The site considered here, on a bacterial nucleotidyltransferase domain-containing protein, poses a problem of mixed chemistry. Aromatic side chains lie among acidic ones on a surface built from helices, strands and loops, so a binder must cover nonpolar rings while accommodating carboxylates that are costly to withdraw from water.

The target sequence is: MHGLTKRDMEYILEAVKKHPEIKEVILYGSRAMGNHKKGSDVDLALVGEEVTQKVLRKVYDDLNEELPLPYFFDVLIYHEITNQELKKHIDNLGKSIYKA

The starting binder, a nanobody of 118 residues, is: QVQLVQSGGGLVQAGGSLRLSCAASVRTVSLGRAGWYRQAPGKQRELVADITYKGKTRYADSGKGRFTISRDNAKNTVYLQMNRLKPEDTAVYYCHAHIFGDILLDAWGQGTQVTVSS

Folding the sequences together gives this model.
Amino acid sequence: MHGLTKRDMEYILEAVKKHPEIKEVILYGSRAMGNHKKGSDVDLALVGEEVTQKVLRKVYDDLNEELPLPYFFDVLIYHEITNQELKKHIDNLGKSIYKA
Amino acid sequence: QVQLVQSGGGLVQAGGSLRLSCAASVRTVSLGRAGWYRQAPGKQRELVADITYKGKTRYADSGKGRFTISRDNAKNTVYLQMNRLKPEDTAVYYCHAHIFGDILLDAWGQGTQVTVSS
């Protein structure tokens, strides 16, 4: 599933579910498009109007440092996106992997 | 405004070594994930190596076994040690980092030319 195992998904959801502010998580980038190479980032957008930079930092640290995940994660807050091409990519090609 | 300031690089003969450095311009931020990319003339920018805050690393195949990424978190600095350099390593090398201040930012260094002569 996008180069992620079921166990990987369980860890990702563990990090996300700690924060009720997060209402949805969208996978984007090459893994969402199905053209990822070995070692590609896992790119996640956090959706929720109450998601803060503090929540972002905690999820970022869990995924990149604390949980036993072998990937490099890029994490952003959906409603803070200013780059319109990135927003279009997420909207059109992103895959929802979690909805609260 | 936070900048990533690069140092190192230059001209070296094949088989030689260089060490690149990349540091945040201010103390009020911390570097999260950081790495090195390179771009040769007429080619796309490509990953060379990445490192997370606690030292998880990733290396591109082109430099694997010859290049070592490291960091000194007290100095907000990331290093790339390049050994056994080859002419095909000739490129402009850019550092990249996630910067944690009031908001998360992506930042790029100014670029450093590395030229490896045969």
């Amino acid at each position: 599933m996008h180069g992620l195992t079921k166990r990987d998904m369980e860890y990702i959801l563990e990090a996300v579910k700690k924060h009720p502010e997060i209402k949805e998580v969208i996978l984007y980038g090459s893994r969402a498009m199905g053209n990822h190479k070995k070692g590609s980032d896992v790119d996640l957008a956090l959706v929720g109007e109450e998601v803060t930079q503090k929540v972002l930092r905690k999820v970022y640290d869990d995924l990149n440092e604390e949980l036993p995940l072998p990937y490099f994660f890029d994490v952003l807050i959906y409603h803070e996106i200013t780059n319109q091409e990135l927003k279009k990519h997420i909207d059109n090609l992103g895959k929802s992997i979690y909805k609260a | 405004q936070v900048q990533l300031v690069q140092s190192g690089g230059g001209l070296v003969q094949a088989g030689g070594s260089l060490r690149l450095s990349c540091a945040a311009s201010v103390r009020t931020v911390s570097l999260g994930r950081a790495g090195w990319y390179r771009q040769a003339p007429g080619k796309q920018r490509e990953l060379v190596a990445d490192i997370t805050y606690k030292g998880k690393t990733r290396y591109a195949d082109s430099g694997k076994g010859r290049f070592t990424i490291s960091r000194d978190n007290a100095k907000n600095t990331v290093y790339l040690q390049m050994n056994r350099l080859k002419p095909e390593d000739t490129a402009v090398y850019y550092c990249h980092a996630h910067i944690f201040g009031d908001i998360l930012l992506d930042a790029w260094g100014q670029g450093t030319q590395v030229t490896v002569s045969s």

Residues are numbered sequentially along each chain, not by an antibody convention. All structures and binding effects below are computed predictions, and none is an experimental finding. Each trial is compared with the baseline, the best design so far, which is initially the starting nanobody.

In the first trial, changing glycine 32 to tyrosine and arginine 33 to tyrosine, both in the binder's CDR1, will likely weaken binding. Tyr32 rests against the target's Tyr60, which glycine only grazed. Tyr33 still lies on the target's Phe72, but lacks the arginine's salt bridge to Asp41 and its hydrogen bonds to Tyr60 and the Phe73 backbone. The added ring contact appears not to repay these polar losses.

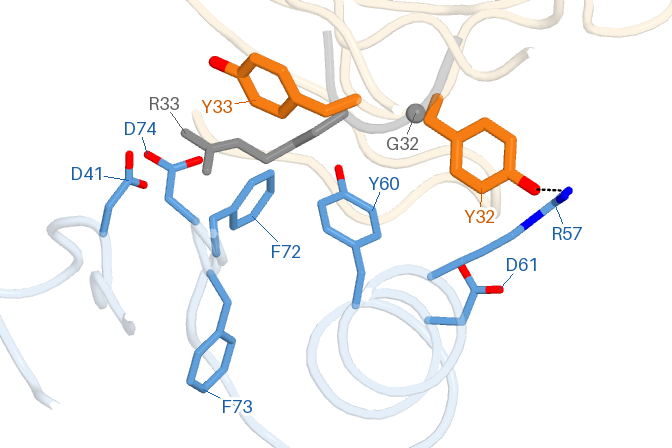
Tyrosines at binder positions 32 and 33 near the target's Asp41, Tyr60 and Phe72, with old side chains gray, new ones orange and target residues blue. Only one of the repeated predictions is pictured each time, with dashes for its possible hydrogen bonds; the discussion ignores those that don't recur across predictions.

The second trial, arginine 33 to tyrosine with arginine 58 to phenylalanine in CDR2, is predicted to be highly unfavorable. In the baseline both arginines pair with the target's Asp41 and lie against its Phe72, and Arg58 also donates a hydrogen bond to the backbone of its Gly39. The variant cannot be placed reliably, perhaps because neutral rings leave that carboxylate without a countercharge.

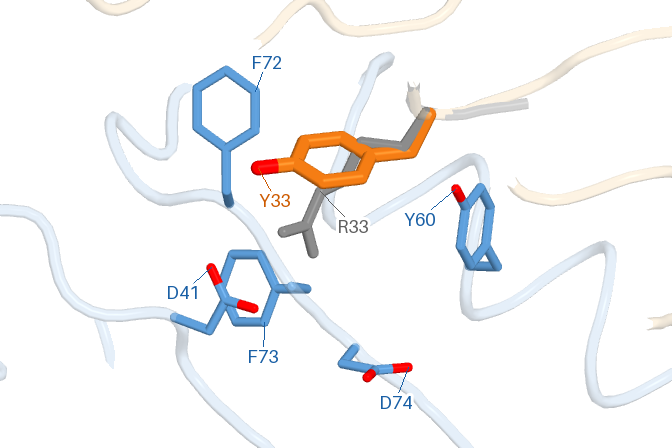
Arginine 33 to tyrosine, overlaid on the earlier pose beside the target's Asp41, Phe72 and Phe73.

Phenylalanine 100 to leucine, in CDR3, likely makes a poorer binder than the baseline. The phenyl ring lies against Arg57 and Tyr60 on a target helix, whereas the leucine variant has no dependable pose. Leucine is also hydrophobic, which suggests that the size or flatness of the ring matters.

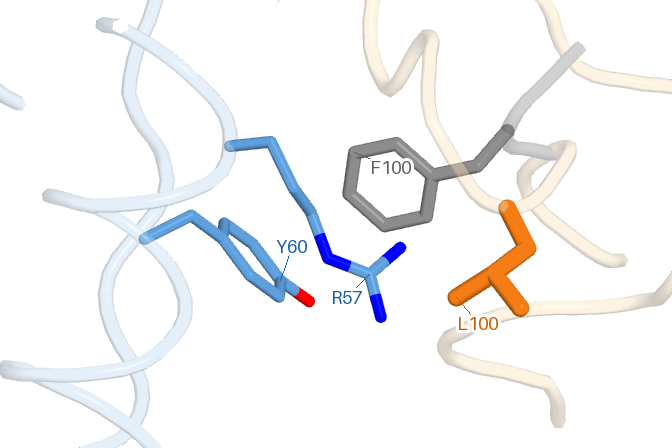
Phenylalanine 100 to leucine beside the target's Arg57 and Tyr60.

For histidine 98 to tyrosine, also in CDR3, the model expects binding to fall sharply. The histidine both touches and hydrogen-bonds to the target's Tyr60. With no trustworthy arrangement for the variant, one can only infer that tyrosine is too bulky or carries its polar group too far out.

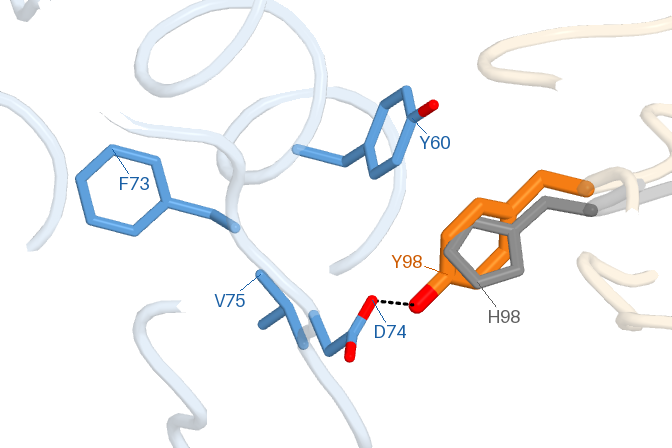
Histidine 98 to tyrosine near the target's Tyr60 and Asp74.

With threonine 28 to aspartate in CDR1 and isoleucine 103 to proline in CDR3, predicted binding is up on the baseline. Position 28 makes no lasting contact in either form. Proline only brushes the target's Gln53 and Glu80, where isoleucine sat against Gln53, but the binder's neighboring Asp102 now takes up that contact. Proline may restrain the loop in a useful shape, although the contributions cannot be separated. Both mutations enter the baseline.

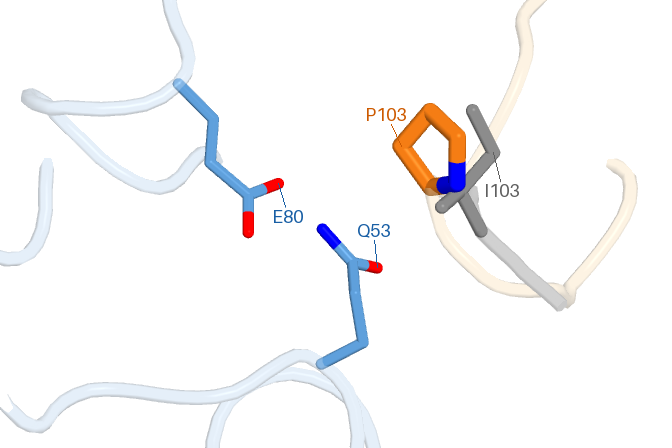
Isoleucine 103 to proline beside the target's Gln53 and Glu80.

Taken together, glycine 32 to serine and phenylalanine 100 to valine push predicted binding far downward. Serine, like glycine, scarcely reaches the target's Tyr60, and the short valine makes no steady contact. The binder's His98 also loses its hold on Tyr60, and its Arg33 loses a hydrogen bond there. New contacts with the target's Asp74, Leu56 and Leu76 do not compensate, consistent with a need for a large ring at position 100.

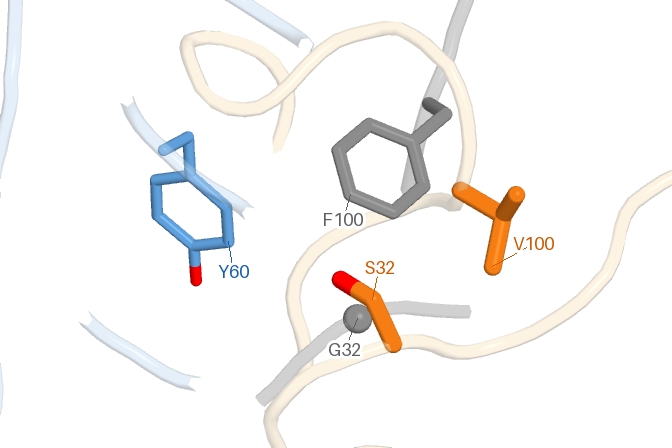
Phenylalanine 100 to valine and glycine 32 to serine near the target's Tyr60, with the old binder overlaid on the new pose.

If threonine 52 is changed to phenylalanine in CDR2, the nanobody will likely bind much more weakly. Threonine hydrogen-bonds to the target's Glu65 while touching its Phe72. Phenylalanine has no hydroxyl and needs far more room, and either difference could explain why no convincing complex emerges.

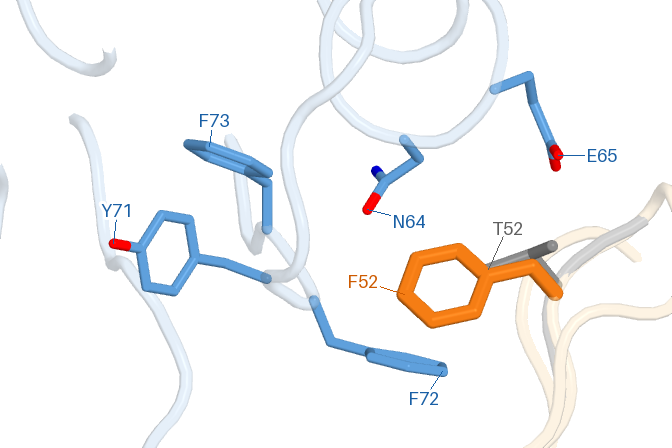
Threonine 52 to phenylalanine, overlaid on the earlier pose near the target's Glu65 and Phe72.

The eighth trial, arginine 58 to serine with proline 103 to glycine, is computed to be strongly unfavorable. Serine is too short and lacks the charge to reproduce the arginine's contacts with the target's Gly39, Asp41 and Phe72, while glycine presumably loosens CDR3. The pose is uncertain, and either mutation may be responsible.

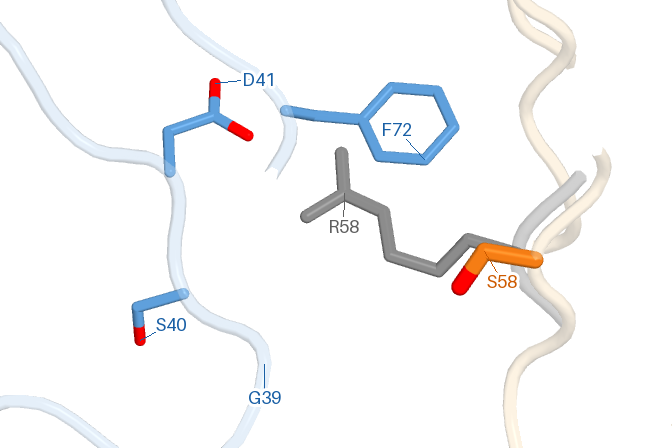
Arginine 58 to serine, overlaid on the earlier pose near the target's Gly39, Asp41 and Phe72.

Arginine 58 to leucine, on its own, likely yields a far poorer binder than the baseline. The binding mode is again unresolved, but here the loss belongs to one position. Leucine could in principle cover the target's Phe72, yet offers nothing to Asp41 or the Gly39 backbone, which points to the guanidinium group as the important feature.

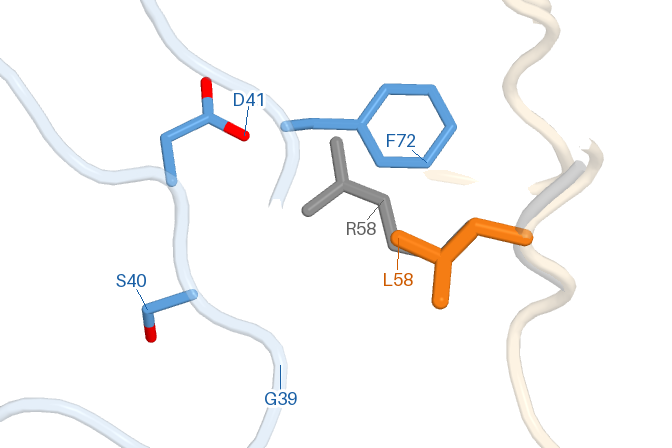
Arginine 58 to leucine, overlaid on the earlier pose beside the target's Gly39, Asp41 and Phe72.

For leucine 31 to methionine with glycine 32 to arginine, both in CDR1, the model expects binding to rise. Neither residue at position 31 engages the target steadily, but Arg32 lies along the target's Tyr60 and forms a salt bridge with its Asp61. Although the binder's Arg33 loses its backbone hydrogen bond to Tyr60, its Lys56 now meets the target's Pro70, its Phe100 reaches Asp61, and its Gly101 backbone bonds to Arg57. A long cation suits a ring beside an acid, making Arg32 the more plausible cause, though it is not tested alone. Both mutations are carried forward.

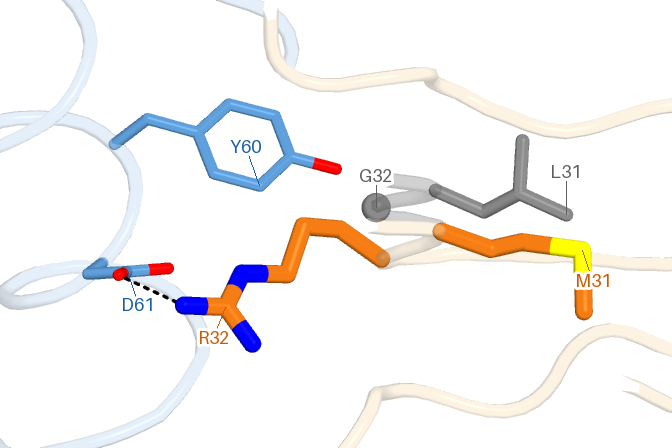
Glycine 32 to arginine and leucine 31 to methionine, with the target's Tyr60 and Asp61.

With arginine 33 to tyrosine as the sole mutation, predicted binding is far below the new baseline. Tyrosine cannot replace the salt bridge to the target's Asp41 and may be ill placed to bond to its Phe73 backbone, and no reliable pose is found. This isolates a penalty previously seen only in combination.

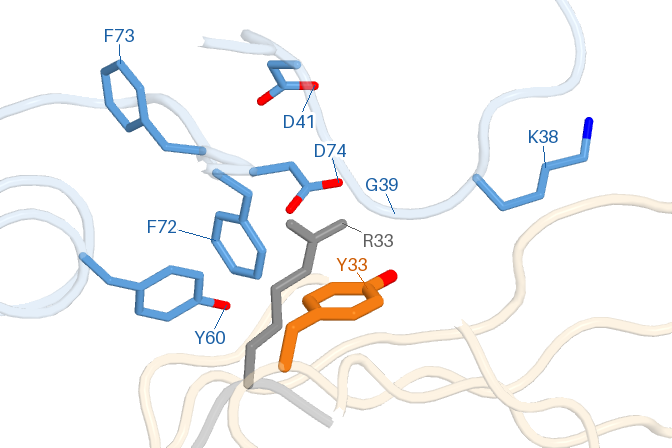
Arginine 33 to tyrosine near the target's Asp41, Phe72 and Phe73.

In the twelfth trial, arginine 58 to leucine and proline 103 to tyrosine drive expected binding steeply downward. Leu58 keeps contact with the target's Phe72 but not with Gly39 or Asp41, while Tyr103 meets Gln53 as proline does in this baseline. The nanobody shifts, parting its Arg33, Lys56 and Asp102 from the target's Phe73, Pro70 and Gln53, respectively. Nonpolar contact at position 58 seems insufficient to hold the orientation.

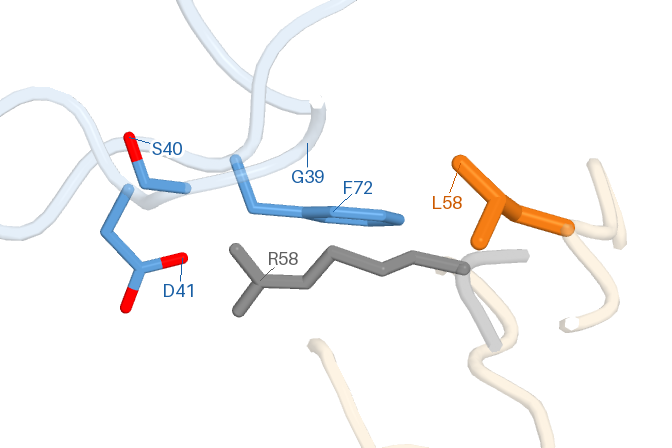
Arginine 58 to leucine beside the target's Gly39, Asp41 and Phe72.

Given arginine 32 to histidine and, in CDR2, lysine 54 to asparagine, the binder will likely hold the target much less well. His32 still touches the target's Tyr60, and Asn54 preserves the packing and backbone hydrogen bond with its Glu65, but the salt bridges to Asp61 and Glu66 disappear. The binder's Phe100 also leaves Asp61, and its Asp102 leaves Gln53. Lost charge pairing along this acidic helix is the probable explanation, with each mutation's share unknown.

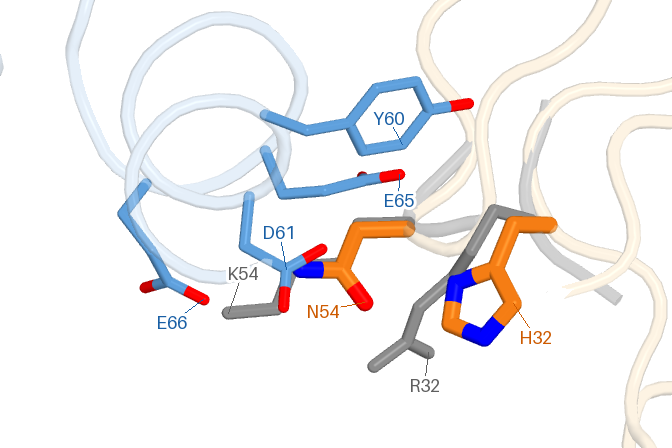
Arginine 32 to histidine and lysine 54 to asparagine, with the target's Tyr60, Asp61, Glu65 and Glu66.

The pairing of threonine 57 to glutamine in CDR2 with glycine 101 to glutamate in CDR3 is predicted to be very unfavorable. Binder position 57 remains at the fringe of the target's Phe72. Glu101 forms no salt bridge with the target's Arg57 and forfeits the glycine's backbone hydrogen bond to it. The binder's Arg33 gains a salt bridge to Asp74, but its Arg32 lifts off Tyr60, and its Asp102 and Pro103 leave Gln53. The loop may require a backbone conformation that glycine adopts most easily.

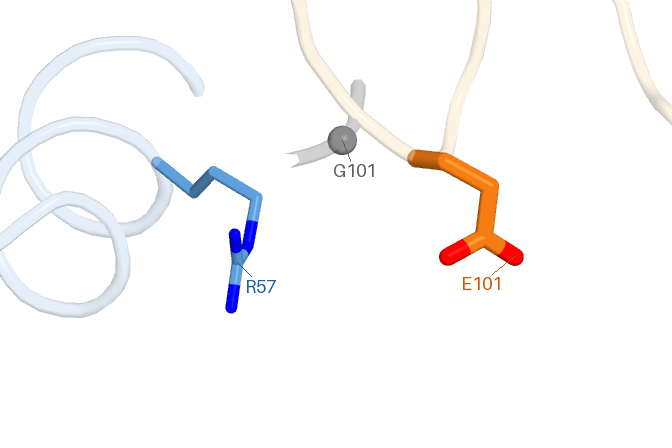
Glycine 101 to glutamate beside the target's Arg57.

Tyrosine 53 to histidine in CDR2, combined with glycine 101 to serine, likely leaves a much poorer binder than the baseline. Both original residues bond through their backbones, to the target's Glu65 and Arg57 respectively, so the lost contacts need not be a matter of side-chain chemistry. The variant lacks a credible pose, and a disturbed CDR3 conformation is only one possible reason.

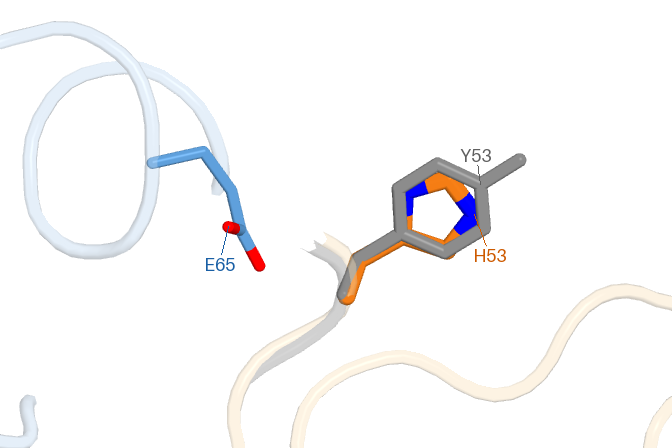
Tyrosine 53 to histidine, overlaid on the earlier pose beside the target's Glu65.

For arginine 32 to glycine with threonine 52 to glycine, the model expects a large fall in binding. These mutations remove the side chains that engage the target's Tyr60 and Asp61 in one loop and its Glu65 and Phe72 in the other. The complex becomes ill defined. Since earlier baselines dock with Gly32, the loss of Thr52 probably contributes.

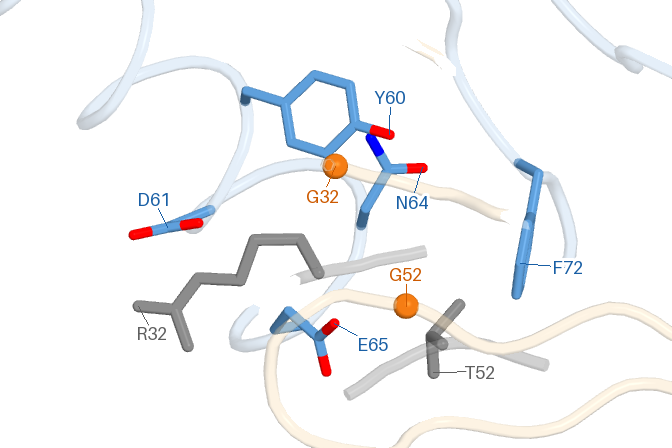
Threonine 52 to glycine and arginine 32 to glycine, with the target's Tyr60, Asp61, Glu65 and Phe72.

With tyrosine 53 to methionine and aspartate 102 to glutamate, predicted binding is essentially flat against the baseline. Met53 retains the backbone hydrogen bond to the target's Glu65 and adds packing there. In CDR3, the longer Glu102 stays on the target's Gln53 and reaches its Arg57 in a salt bridge, while the binder's Arg32 settles closer to Asp61. These added contacts do not account for the unchanged outcome, and neither mutation is kept.

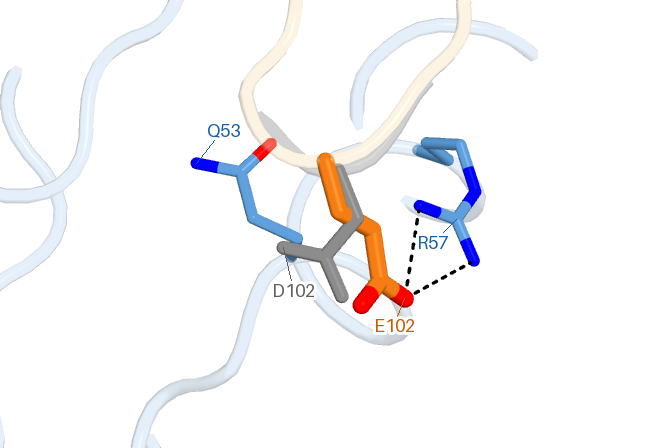
Aspartate 102 to glutamate beside the target's Gln53 and Arg57.

Histidine 98 to glutamine moves predicted binding upward. Glutamine preserves the packing and hydrogen bond with the target's Tyr60 and adds a hydrogen bond to Asp74 on a neighboring strand. The binder's Arg32 gains packing against Asp61, while its Pro103 withdraws from Gln53. A slender, flexible amide apparently serves both polar partners where neither histidine nor tyrosine does. The mutation joins the baseline.

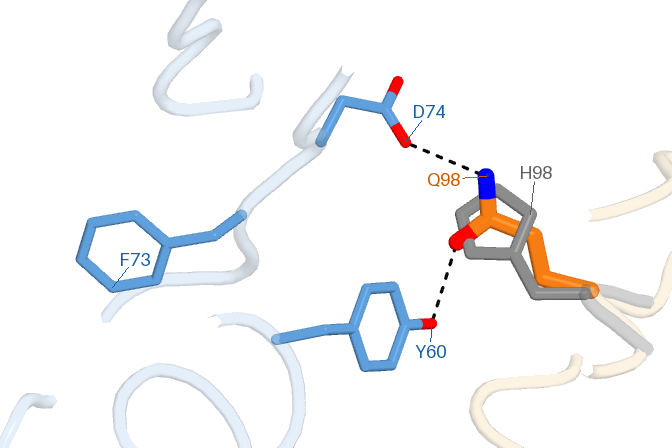
Histidine 98 to glutamine with the target's Tyr60 and Asp74.

If arginine 33 is changed to glutamine and phenylalanine 100 to aspartate, binding will likely be much weaker. Glutamine lacks the charge that pairs with the target's Asp41, and aspartate replaces the ring covering its Arg57, Tyr60 and Asp61 with a carboxylate that Asp61 could repel. No secure pose results, in keeping with earlier substitutions at both positions.

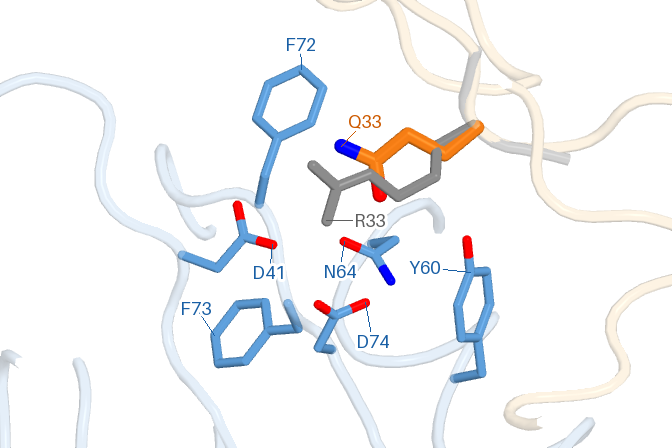
Arginine 33 to glutamine, overlaid on the earlier pose near the target's Asp41, Tyr60 and Phe72.

The best design overall is therefore that of the eighteenth trial, carrying Asp28, Met31, Arg32, Gln98 and Pro103. It is predicted to bind far better than the starting nanobody, through a confidently modelled interface.

Its sequence is: QVQLVQSGGGLVQAGGSLRLSCAASVRDVSMRRAGWYRQAPGKQRELVADITYKGKTRYADSGKGRFTISRDNAKNTVYLQMNRLKPEDTAVYYCHAQIFGDPLLDAWGQGTQVTVSS

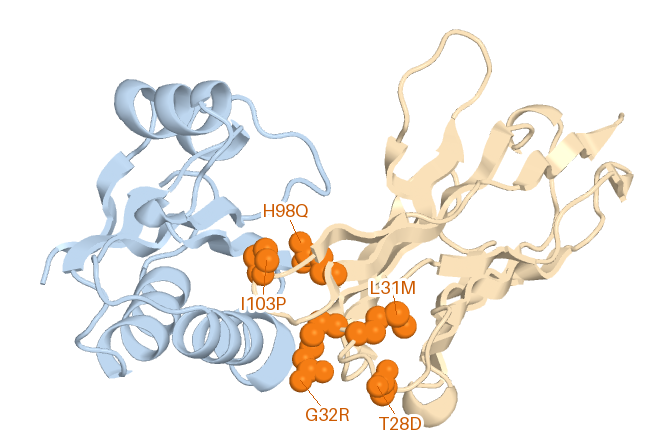
The final complex, with the target pale blue, the binder pale orange and the side chains that differ from the start as orange spheres.

The predictions favor a binder that meets this target's acids with long cations able to lie against the adjacent rings. Arginines at binder positions 33 and 58 share the target's Asp41 and Phe72, and each is costly to replace alone. On less direct evidence, Arg32 suits the target's Tyr60 and Asp61, and Lys54 suits its Glu66. The binder's Lys56, never varied, bonds to the target backbone at Asn64, Leu69 and Tyr71.

Around these charges, the predictions favor a small hydroxyl-bearing residue at binder position 52 for the target's Glu65, an amide at 98 for Tyr60 and Asp74, and an aromatic ring at 100 over Arg57 and Tyr60. Glycine at 101 and proline at 103 also appear useful, though neither is varied alone. They disfavor exchanging the Asp41 salt bridges for neutral side chains, placing bulky rings at 52 or 98, and shrinking the side chain at 100.